# Antibody replacements against a GIY-YIG domain protein

The target is a bacterial GIY-YIG domain-containing protein: MRHSYVYILINETNTVLYIGVTNNLIKRIYQHKMKLASGFTSKYNVNKLIYYEIYEDITEAIKREKQLKGGSRKKKIDLIIKSNPNFTDLYQEIASS

The starting antibody Fv, numbered sequentially along each chain: VH: QVQLVQSGAEVKKPGASVKVSCKASGYIIASYLMNWMRQAPGQGLEWMGWILHLDDTIKYADKFQGRVTFTLDTSISTAYMELSRLRSDDTAVYYCARLAPYSTAFGYWGQGTLVTVSS VL: DVVMTQSPLSLPVTLGQPASISCRSSQSIVDIYGNTNLHWYLQKPGQSPQLLIYKVSNRVSGVPDRFSGSGSGTDFTLKISRVEAEDVGVYYCMQFTDGTFTFGQGTKLEIK

The predicted pose of the binder on its target:
Amino acid sequence: MRHSYVYILINETNTVLYIGVTNNLIKRIYQHKMKLASGFTSKYNVNKLIYYEIYEDITEAIKREKQLKGGSRKKKIDLIIKSNPNFTDLYQEIASS
Amino acid sequence: QVQLVQSGAEVKKPGASVKVSCKASGYIIASYLMNWMRQAPGQGLEWMGWILHLDDTIKYADKFQGRVTFTLDTSISTAYMELSRLRSDDTAVYYCARLAPYSTAFGYWGQGTLVTVSS
Amino acid sequence: DVVMTQSPLSLPVTLGQPASISCRSSQSIVDIYGNTNLHWYLQKPGQSPQLLIYKVSNRVSGVPDRFSGSGSGTDFTLKISRVEAEDVGVYYCMQFTDGTFTFGQGTKLEIK
């Protein structure tokens, strides 16, 4: 089963957020870290994966992405803290499985 | 090295306030949760809440909502916990703590600050 | 709201014998990534708490291998295979879910 992902990246100082959607989370985060993806994340060094959600339906993932983008920064931080209060980069865990 | 050093013991009267400081070194205090716990004499640990400097994001445990205030001064790498309208059952050792980098567990603790509330 | 219940609250043990401490959560504490954020601390007399085990079963570096953690569902256990004098103190389990932390009541381990 191929999944869709909504994800949140943050920069090294935890000040700049980016929300995205993909069907290949490991590959997409690698592209961000190597600056092969969006100009925004490359320009501001936004490449630490701190949050993701898994969807079986890409349409629901895109809907969620838009909901998150339209919400406040505080709402995003509150959401992240519920599962990853240390703002740990989750990439190593998902890439090593 | 992450280090958390707290202010000294305090004796207060009922109805007063107390402000405990926690000075952090070895990391950027603004980028991580600072947690506060307390422990009454002979009793268990009780989580009071946390502060994250990003957009002044704060969570207070329900029991302390309305009486506790967390603040942070990034210029001196110091977090503060202020508890108001003190009662005798607020007598406790107060701890600050930070999460270990590998988990949601408290890996770094201050030495504790005894606050005694007595008439 | 998650309640953590420890048993026993008082645990007298003969030196060299095993000890076992139970911690039960009132509801599932598995997060959205499948992690079980259940941790164990020891507070030795006169000291701040120290982390022993994180995420159910992972020993912190420097913690003796006579300490082990296990559990599934809502039931978790800390075991000490052979109790030594320096193991005296109060043991706490703690959980993290949804932005909040909850400690168990504590288990006081004493040498009898």

Every structure and outcome here reflects a computed view of the interface, not a laboratory measurement.

## Heavy Pro101 to Asn

Heavy Pro101, in CDR-H3, hydrogen-bonds through its backbone to target Asn86. A colleague expects Asn here to weaken binding. Do the predictions agree?

No, predicted binding is comparable, and the starting design remains the parent. The bond survives, presumably because it needs no particular side chain, though heavy Leu54 loses contact with target Thr15.

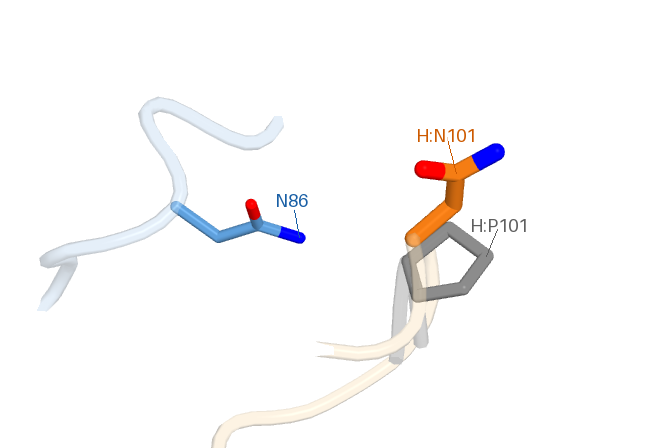
Heavy Pro101 to Asn beside target Asn86, with the old side chain gray, the new one orange and the target blue. Here and below, any dashes link polar atoms that lie close in one sampled model; the description keeps to bonds found in a majority of the models.

## Heavy Leu54 to Asn and heavy Thr57 to Tyr

In CDR-H2, heavy Leu54 rests against target Asn14 and Thr15, while heavy Thr57 grazes target Lys74, Ile77 and Asp78. What happens to affinity with Asn and Tyr in their places?

Predicted affinity rises, and this mutant becomes the parent. Heavy Asn54 hydrogen-bonds to the backbone of target Thr13. Heavy Tyr57 lies along the target helix at Lys74, Ile77, Asp78 and Ile81, hydrogen-bonding to Asp78. Its ring plausibly covers surface that Thr cannot, but neither replacement can take sole credit.

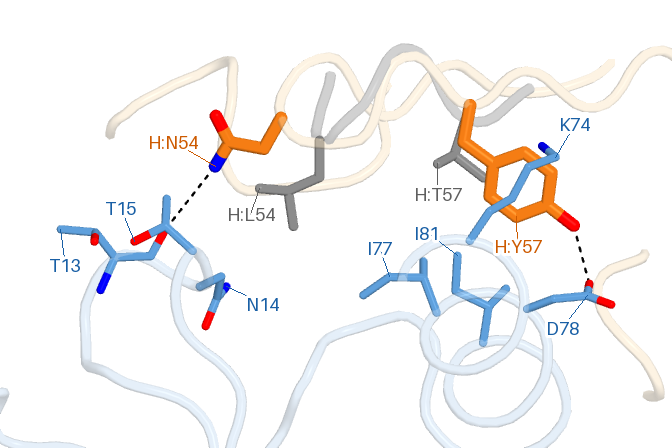
Heavy Leu54 to Asn and Thr57 to Tyr, with target Thr13, Asn14, Thr15, Lys74, Ile77, Asp78 and Ile81.

## Light Asp31 to Phe

Light Asp31, in CDR-L1, only brushes target Ser83. Is Phe an improvement?

No, it is a large step backward in predicted binding. Phe finds no stable contact, although heavy Tyr32 and Asp56 gain some. The contacts do not explain the loss; perhaps Asp supports the loop's shape.

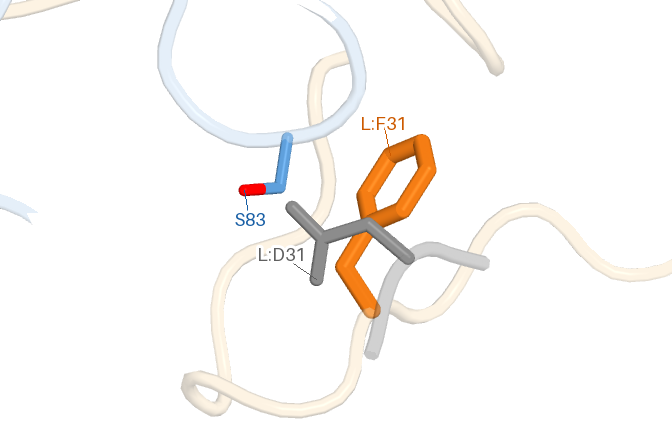
Light Asp31 to Phe, with target Ser83.

## Heavy Ala100 to Gln

The backbone of heavy Ala100, in CDR-H3, hydrogen-bonds to target Asn86. How does Gln alter the interaction?

The modelled interaction is diminished. That bond persists, and heavy Tyr32 and Tyr102 gain contacts. However, hydrogen bonds from heavy Ser31 to target Thr13 and heavy Pro101 to target Asn86 disappear, as does the salt bridge from light Lys55 to target Glu93. The longer side chain may shift the loop.

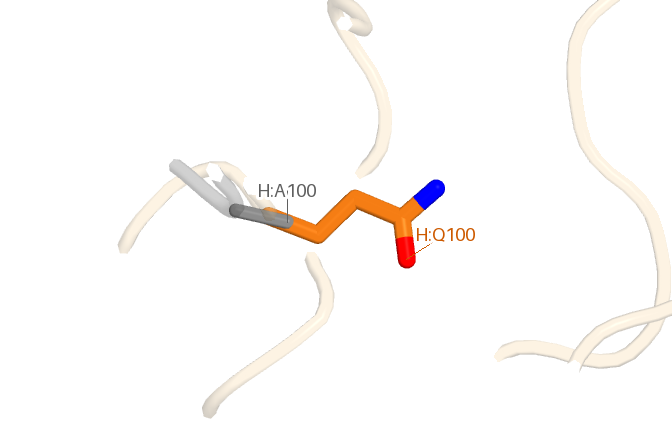
Heavy Ala100 to Gln, with no target residue near enough to draw.

## Heavy Leu99 to Asn

Heavy Leu99, in CDR-H3, sits against target Pro85 and Asn86. Where should the Asn mutant rank against the parent?

Far below it in predicted binding. The mutant cannot be placed reliably on the target, so its contacts are unknown. Asn is about Leu's size but polar, which suggests that this spot needs a hydrophobic side chain.

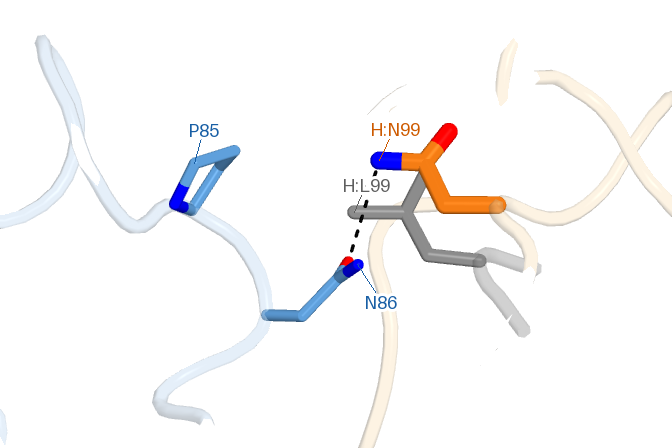
Heavy Leu99 to Asn, with target Pro85 and Asn86.

## Heavy Ala100 to Tyr

Heavy Ala100 holds target Asn86 through its backbone alone. Is a colleague justified in expecting poorer binding with Tyr?

Yes, predicted binding is weaker. The backbone bond stays and heavy Tyr102 and Ser103 gain contacts, but heavy Pro101's hydrogen bond and light Lys55's salt bridge go again. As with Gln, extra bulk seems to rearrange the neighbours without adding a contact of its own.

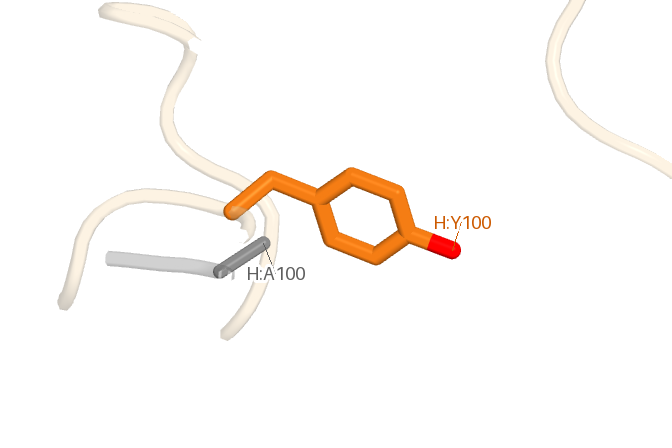
Heavy Ala100 to Tyr, with no target residue within drawing range.

## Heavy Leu52 to His and light Tyr33 to Trp

Heavy Leu52, in CDR-H2, leans on target Phe87. Light Tyr33, in CDR-L1, meets target Tyr52, Ser83 and Leu90 and hydrogen-bonds to that tyrosine's backbone. How does affinity change with His and Trp?

Predicted affinity holds steady, and the parent stays. Trp keeps those contacts and adds target Tyr51 and Asn84, while His only skims target Asn14 and Phe87. Heavy Ser31 and Tyr57 also lose some contact. A gain may offset a loss, or both replacements may be neutral.

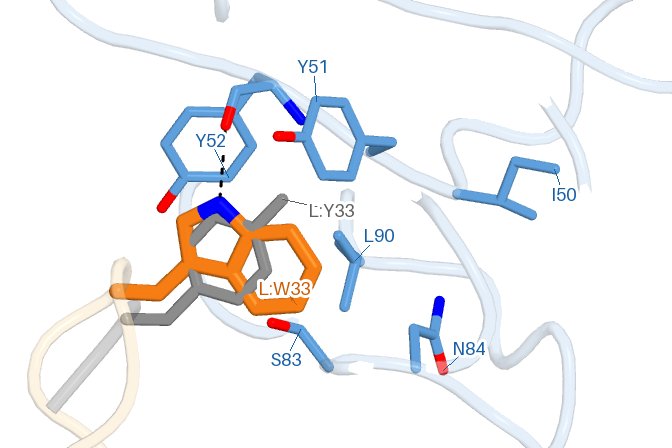
Light Tyr33 to Trp, with target Tyr51, Tyr52, Ser83, Asn84 and Leu90.

## Heavy Asn54 to Tyr

Heavy Asn54 hydrogen-bonds to the backbone of target Thr13. Does Tyr improve on it?

No, predicted binding takes a step back. The bond is lost and the ring finds no lasting partner. A short amide probably fits this target loop better.

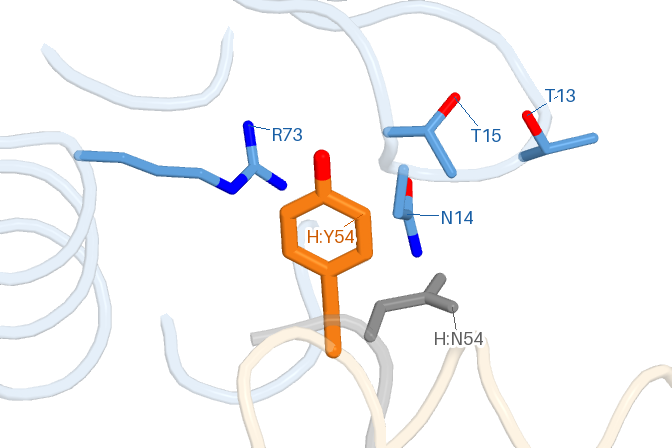
Heavy Asn54 to Tyr, with target Thr13, Asn14, Thr15 and Arg73.

## Heavy Trp50 to Phe and light Asn35 to Gln

Heavy Trp50, in CDR-H2, presses on target Ile81, and light Asn35, in CDR-L1, just reaches target Glu93. What do Phe and Gln do to the interaction?

They diminish it in the prediction. Both contacts remain, while heavy Ser31 loses its bond to target Thr13. The smaller ring may fill the space less well, but the replacements cannot be judged separately.

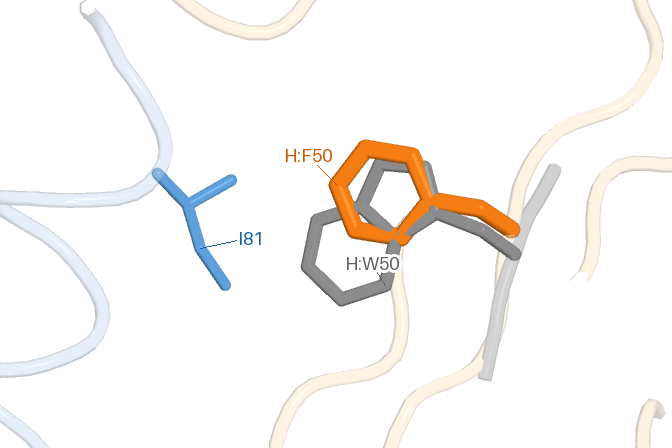
Heavy Trp50 to Phe, with target Ile81.

## Heavy Ala100 to Ser and light Tyr33 to Asn

Heavy Ala100 bonds to target Asn86, and light Tyr33 covers target Tyr52, Ser83 and Leu90. How does a mutant with Ser and Asn rank?

Its predicted binding is far below the parent's. Ser keeps the backbone bond, but Asn merely grazes target Ser83. Light Ile32 leaves that same serine, and light Lys55 loses its salt bridge. Removing the ring likely contributes, though this pair alone cannot show how much.

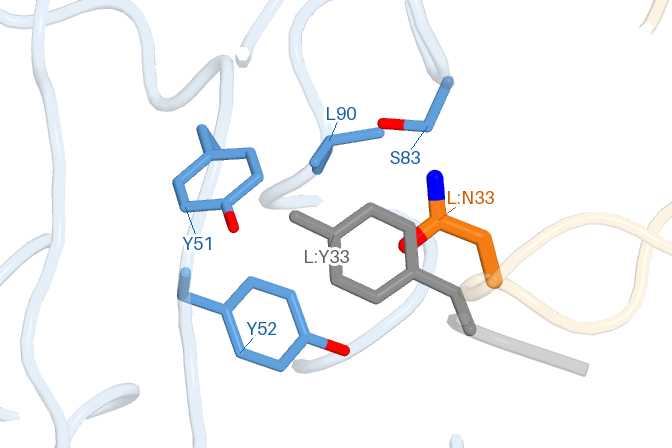
Light Tyr33 to Asn, with target Tyr51, Tyr52, Ser83 and Leu90.

## Heavy Ala100 to Asp and light Tyr33 to Asn

Now Asp replaces heavy Ala100 beside target Asn86, and Asn again replaces the light Tyr33 ring beside target Tyr52. A colleague expects poorer binding. Would you agree?

Yes, predicted binding is much poorer. Asp keeps the backbone bond, while Asn hardly reaches target Ser83. Light Lys55's salt bridge disappears, along with the backbone bond between light Asp98 and target Lys82. Either replacement could be unsettling the light chain's grip.

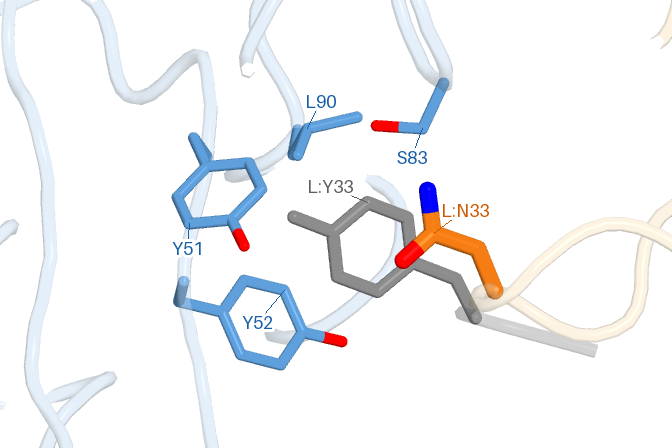
Light Tyr33 to Asn, shown with target Tyr51, Tyr52, Ser83 and Leu90.

## Light Tyr33 to Asn

What happens to affinity when only light Tyr33, the ring over target Tyr52, Ser83 and Leu90, becomes Asn?

Predicted affinity falls. Asn makes only glancing contact with target Tyr52, Leu90 and Glu93, and light Lys55's salt bridge is lost. This patch appears to need a broad ring. Both double mutants fall further, suggesting that Ser and Asp at heavy 100 carry their own cost.

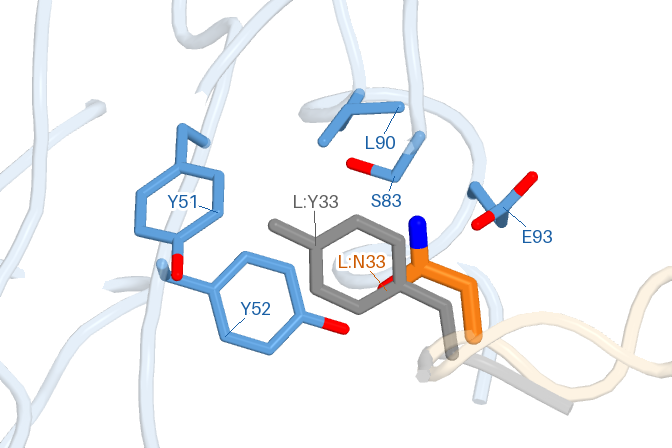
Light Tyr33 to Asn, with target Tyr51, Tyr52, Ser83, Leu90 and Glu93.

## Heavy Asn54 to Glu and light Ile32 to Met

Heavy Asn54 bonds to target Thr13, while light Ile32, in CDR-L1, touches target Tyr51 and Ser83. Are Glu and Met an improvement?

No, they are a predicted step backward. Met preserves Ile's contacts, but Glu makes no steady ones. Charged Glu cannot donate a hydrogen bond as Asn can, a plausible cause, although Met may contribute too.

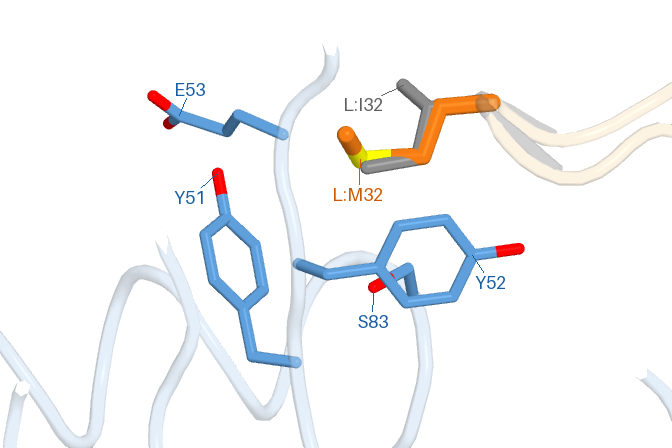
Light Ile32 to Met, with target Tyr51, Tyr52, Glu53 and Ser83.

## Heavy Ser103 to Thr and light Phe96 to His

Heavy Ser103, in CDR-H3, brushes target Asn86, and light Phe96, in CDR-L3, lies against target Lys82 and Pro85. How do Thr and His alter the interaction?

The predicted interaction is enhanced, and both replacements join the parent. Thr bonds through its backbone to target Asn86, His retains only target Pro85, and heavy Tyr102 settles on target Thr88. Branched Thr may steady the loop, though neither replacement is tested alone. Heavy Pro101's bond and light Lys55's salt bridge vanish here too, so their loss probably does not by itself explain the earlier setbacks.

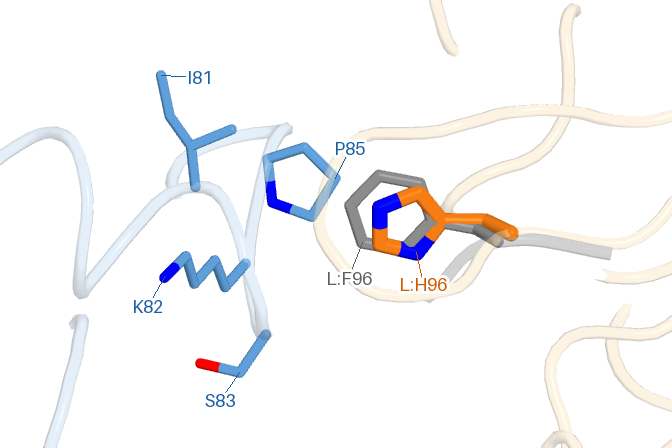
Light Phe96 to His, with target Ile81, Lys82, Ser83 and Pro85.

## Heavy Pro101 to Asp and light Tyr33 to Phe

Heavy Pro101 now only grazes target Asn86, while light Tyr33 still covers its patch and bonds to the backbone of target Tyr52. Where does a mutant with Asp and Phe rank?

Level with the parent in predicted binding, so neither replacement is kept. Asp remains peripheral. Phe loses the hydrogen bond but contacts target Tyr51, Tyr52, Ser83 and Leu90, suggesting that the ring matters more than the hydroxyl.

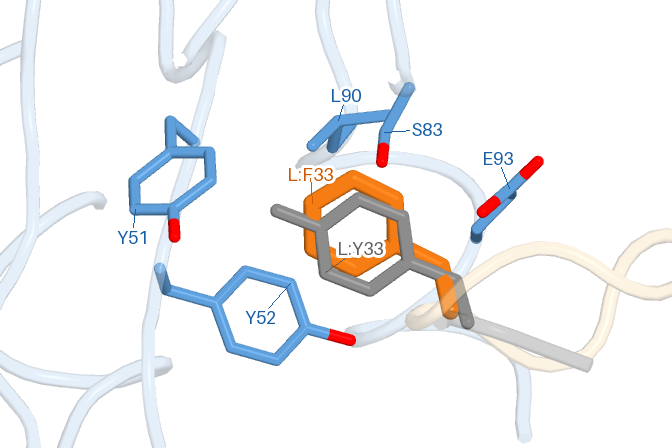
Light Tyr33 to Phe, with target Tyr51, Tyr52, Ser83, Leu90 and Glu93.

## Heavy Tyr102 to His

Heavy Tyr102, in CDR-H3, rests on target Thr88. A colleague suspects that His weakens binding. Is that the prediction?

No, computed binding is comparable, and the parent stays. His keeps the same contact, so a smaller, more polar ring apparently suffices.

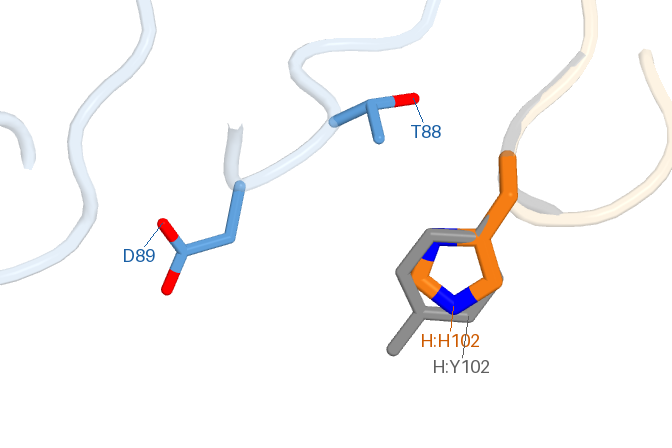
Heavy Tyr102 to His, with target Thr88 and Asp89.

## Heavy Asp55 to Trp

Heavy Asp55, in CDR-H2, forms a salt bridge with target Arg73 and touches target Ile77. What does Trp do to affinity?

Predicted affinity rises, and the replacement is kept. Trp nestles against target Thr15, Leu17, Arg73 and Ile77 and hydrogen-bonds to the backbone of target Asn14. Heavy Leu52 gains contact with target Ile77, and heavy Asn54 with target Thr15. Burying this partly hydrophobic surface probably outweighs the lost charge pair.

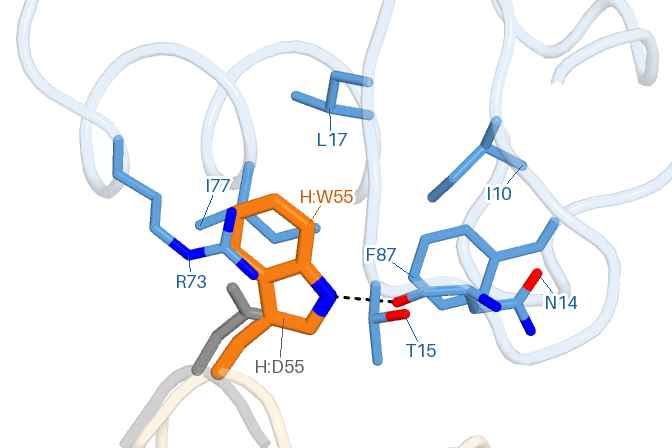
Heavy Asp55 to Trp, with target Asn14, Thr15, Leu17, Arg73 and Ile77.

## The final design and what the target favors

The best design carries heavy Leu54 to Asn, Asp55 to Trp, Thr57 to Tyr and Ser103 to Thr, plus light Phe96 to His. It is predicted to bind far better than the start, with a confidently modelled interface.

Its sequence is: VH: QVQLVQSGAEVKKPGASVKVSCKASGYIIASYLMNWMRQAPGQGLEWMGWILHNWDYIKYADKFQGRVTFTLDTSISTAYMELSRLRSDDTAVYYCARLAPYTTAFGYWGQGTLVTVSS VL: DVVMTQSPLSLPVTLGQPASISCRSSQSIVDIYGNTNLHWYLQKPGQSPQLLIYKVSNRVSGVPDRFSGSGSGTDFTLKISRVEAEDVGVYYCMQHTDGTFTFGQGTKLEIK

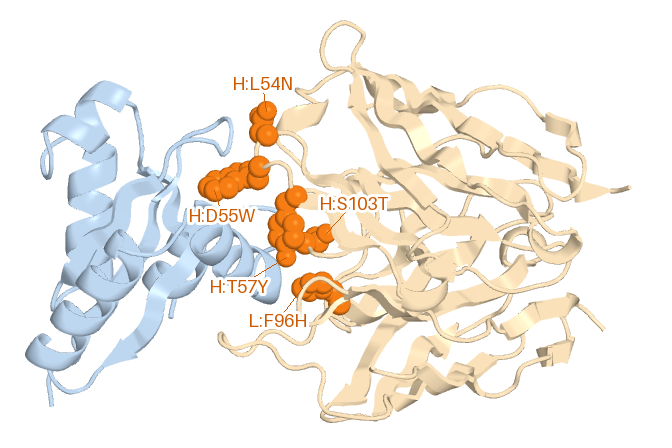
The final complex, with the target pale blue, the binder pale orange and side chains that differ from the start as orange spheres.

What, then, does this target want? Along its helix from Arg73 to Ile81 and the loop around its Asn14, the predictions favor large aromatics that also hydrogen-bond: heavy Trp55 and, though never tested alone, heavy Tyr57. Heavy Trp50 and Leu52 add hydrophobic contact. At heavy 54, Asn is preferred to Tyr and probably Glu, although its final contact is with target Thr15 rather than Thr13.

Around target Pro85 and Asn86, the predictions favor hydrophobic heavy Leu99, small heavy Ala100 and the pairing of heavy Thr103 with light His96, with the CDR-H3 backbone supplying hydrogen bonds. Heavy 101 and 102 tolerate the replacements tried. Over target Tyr52 and Leu90, an aromatic ring at light 33 is favored.

The predictions argue against polar Asn at heavy 99 or light 33, bulk at heavy 100, and Phe in place of light Asp31, even though that Asp scarcely meets the target.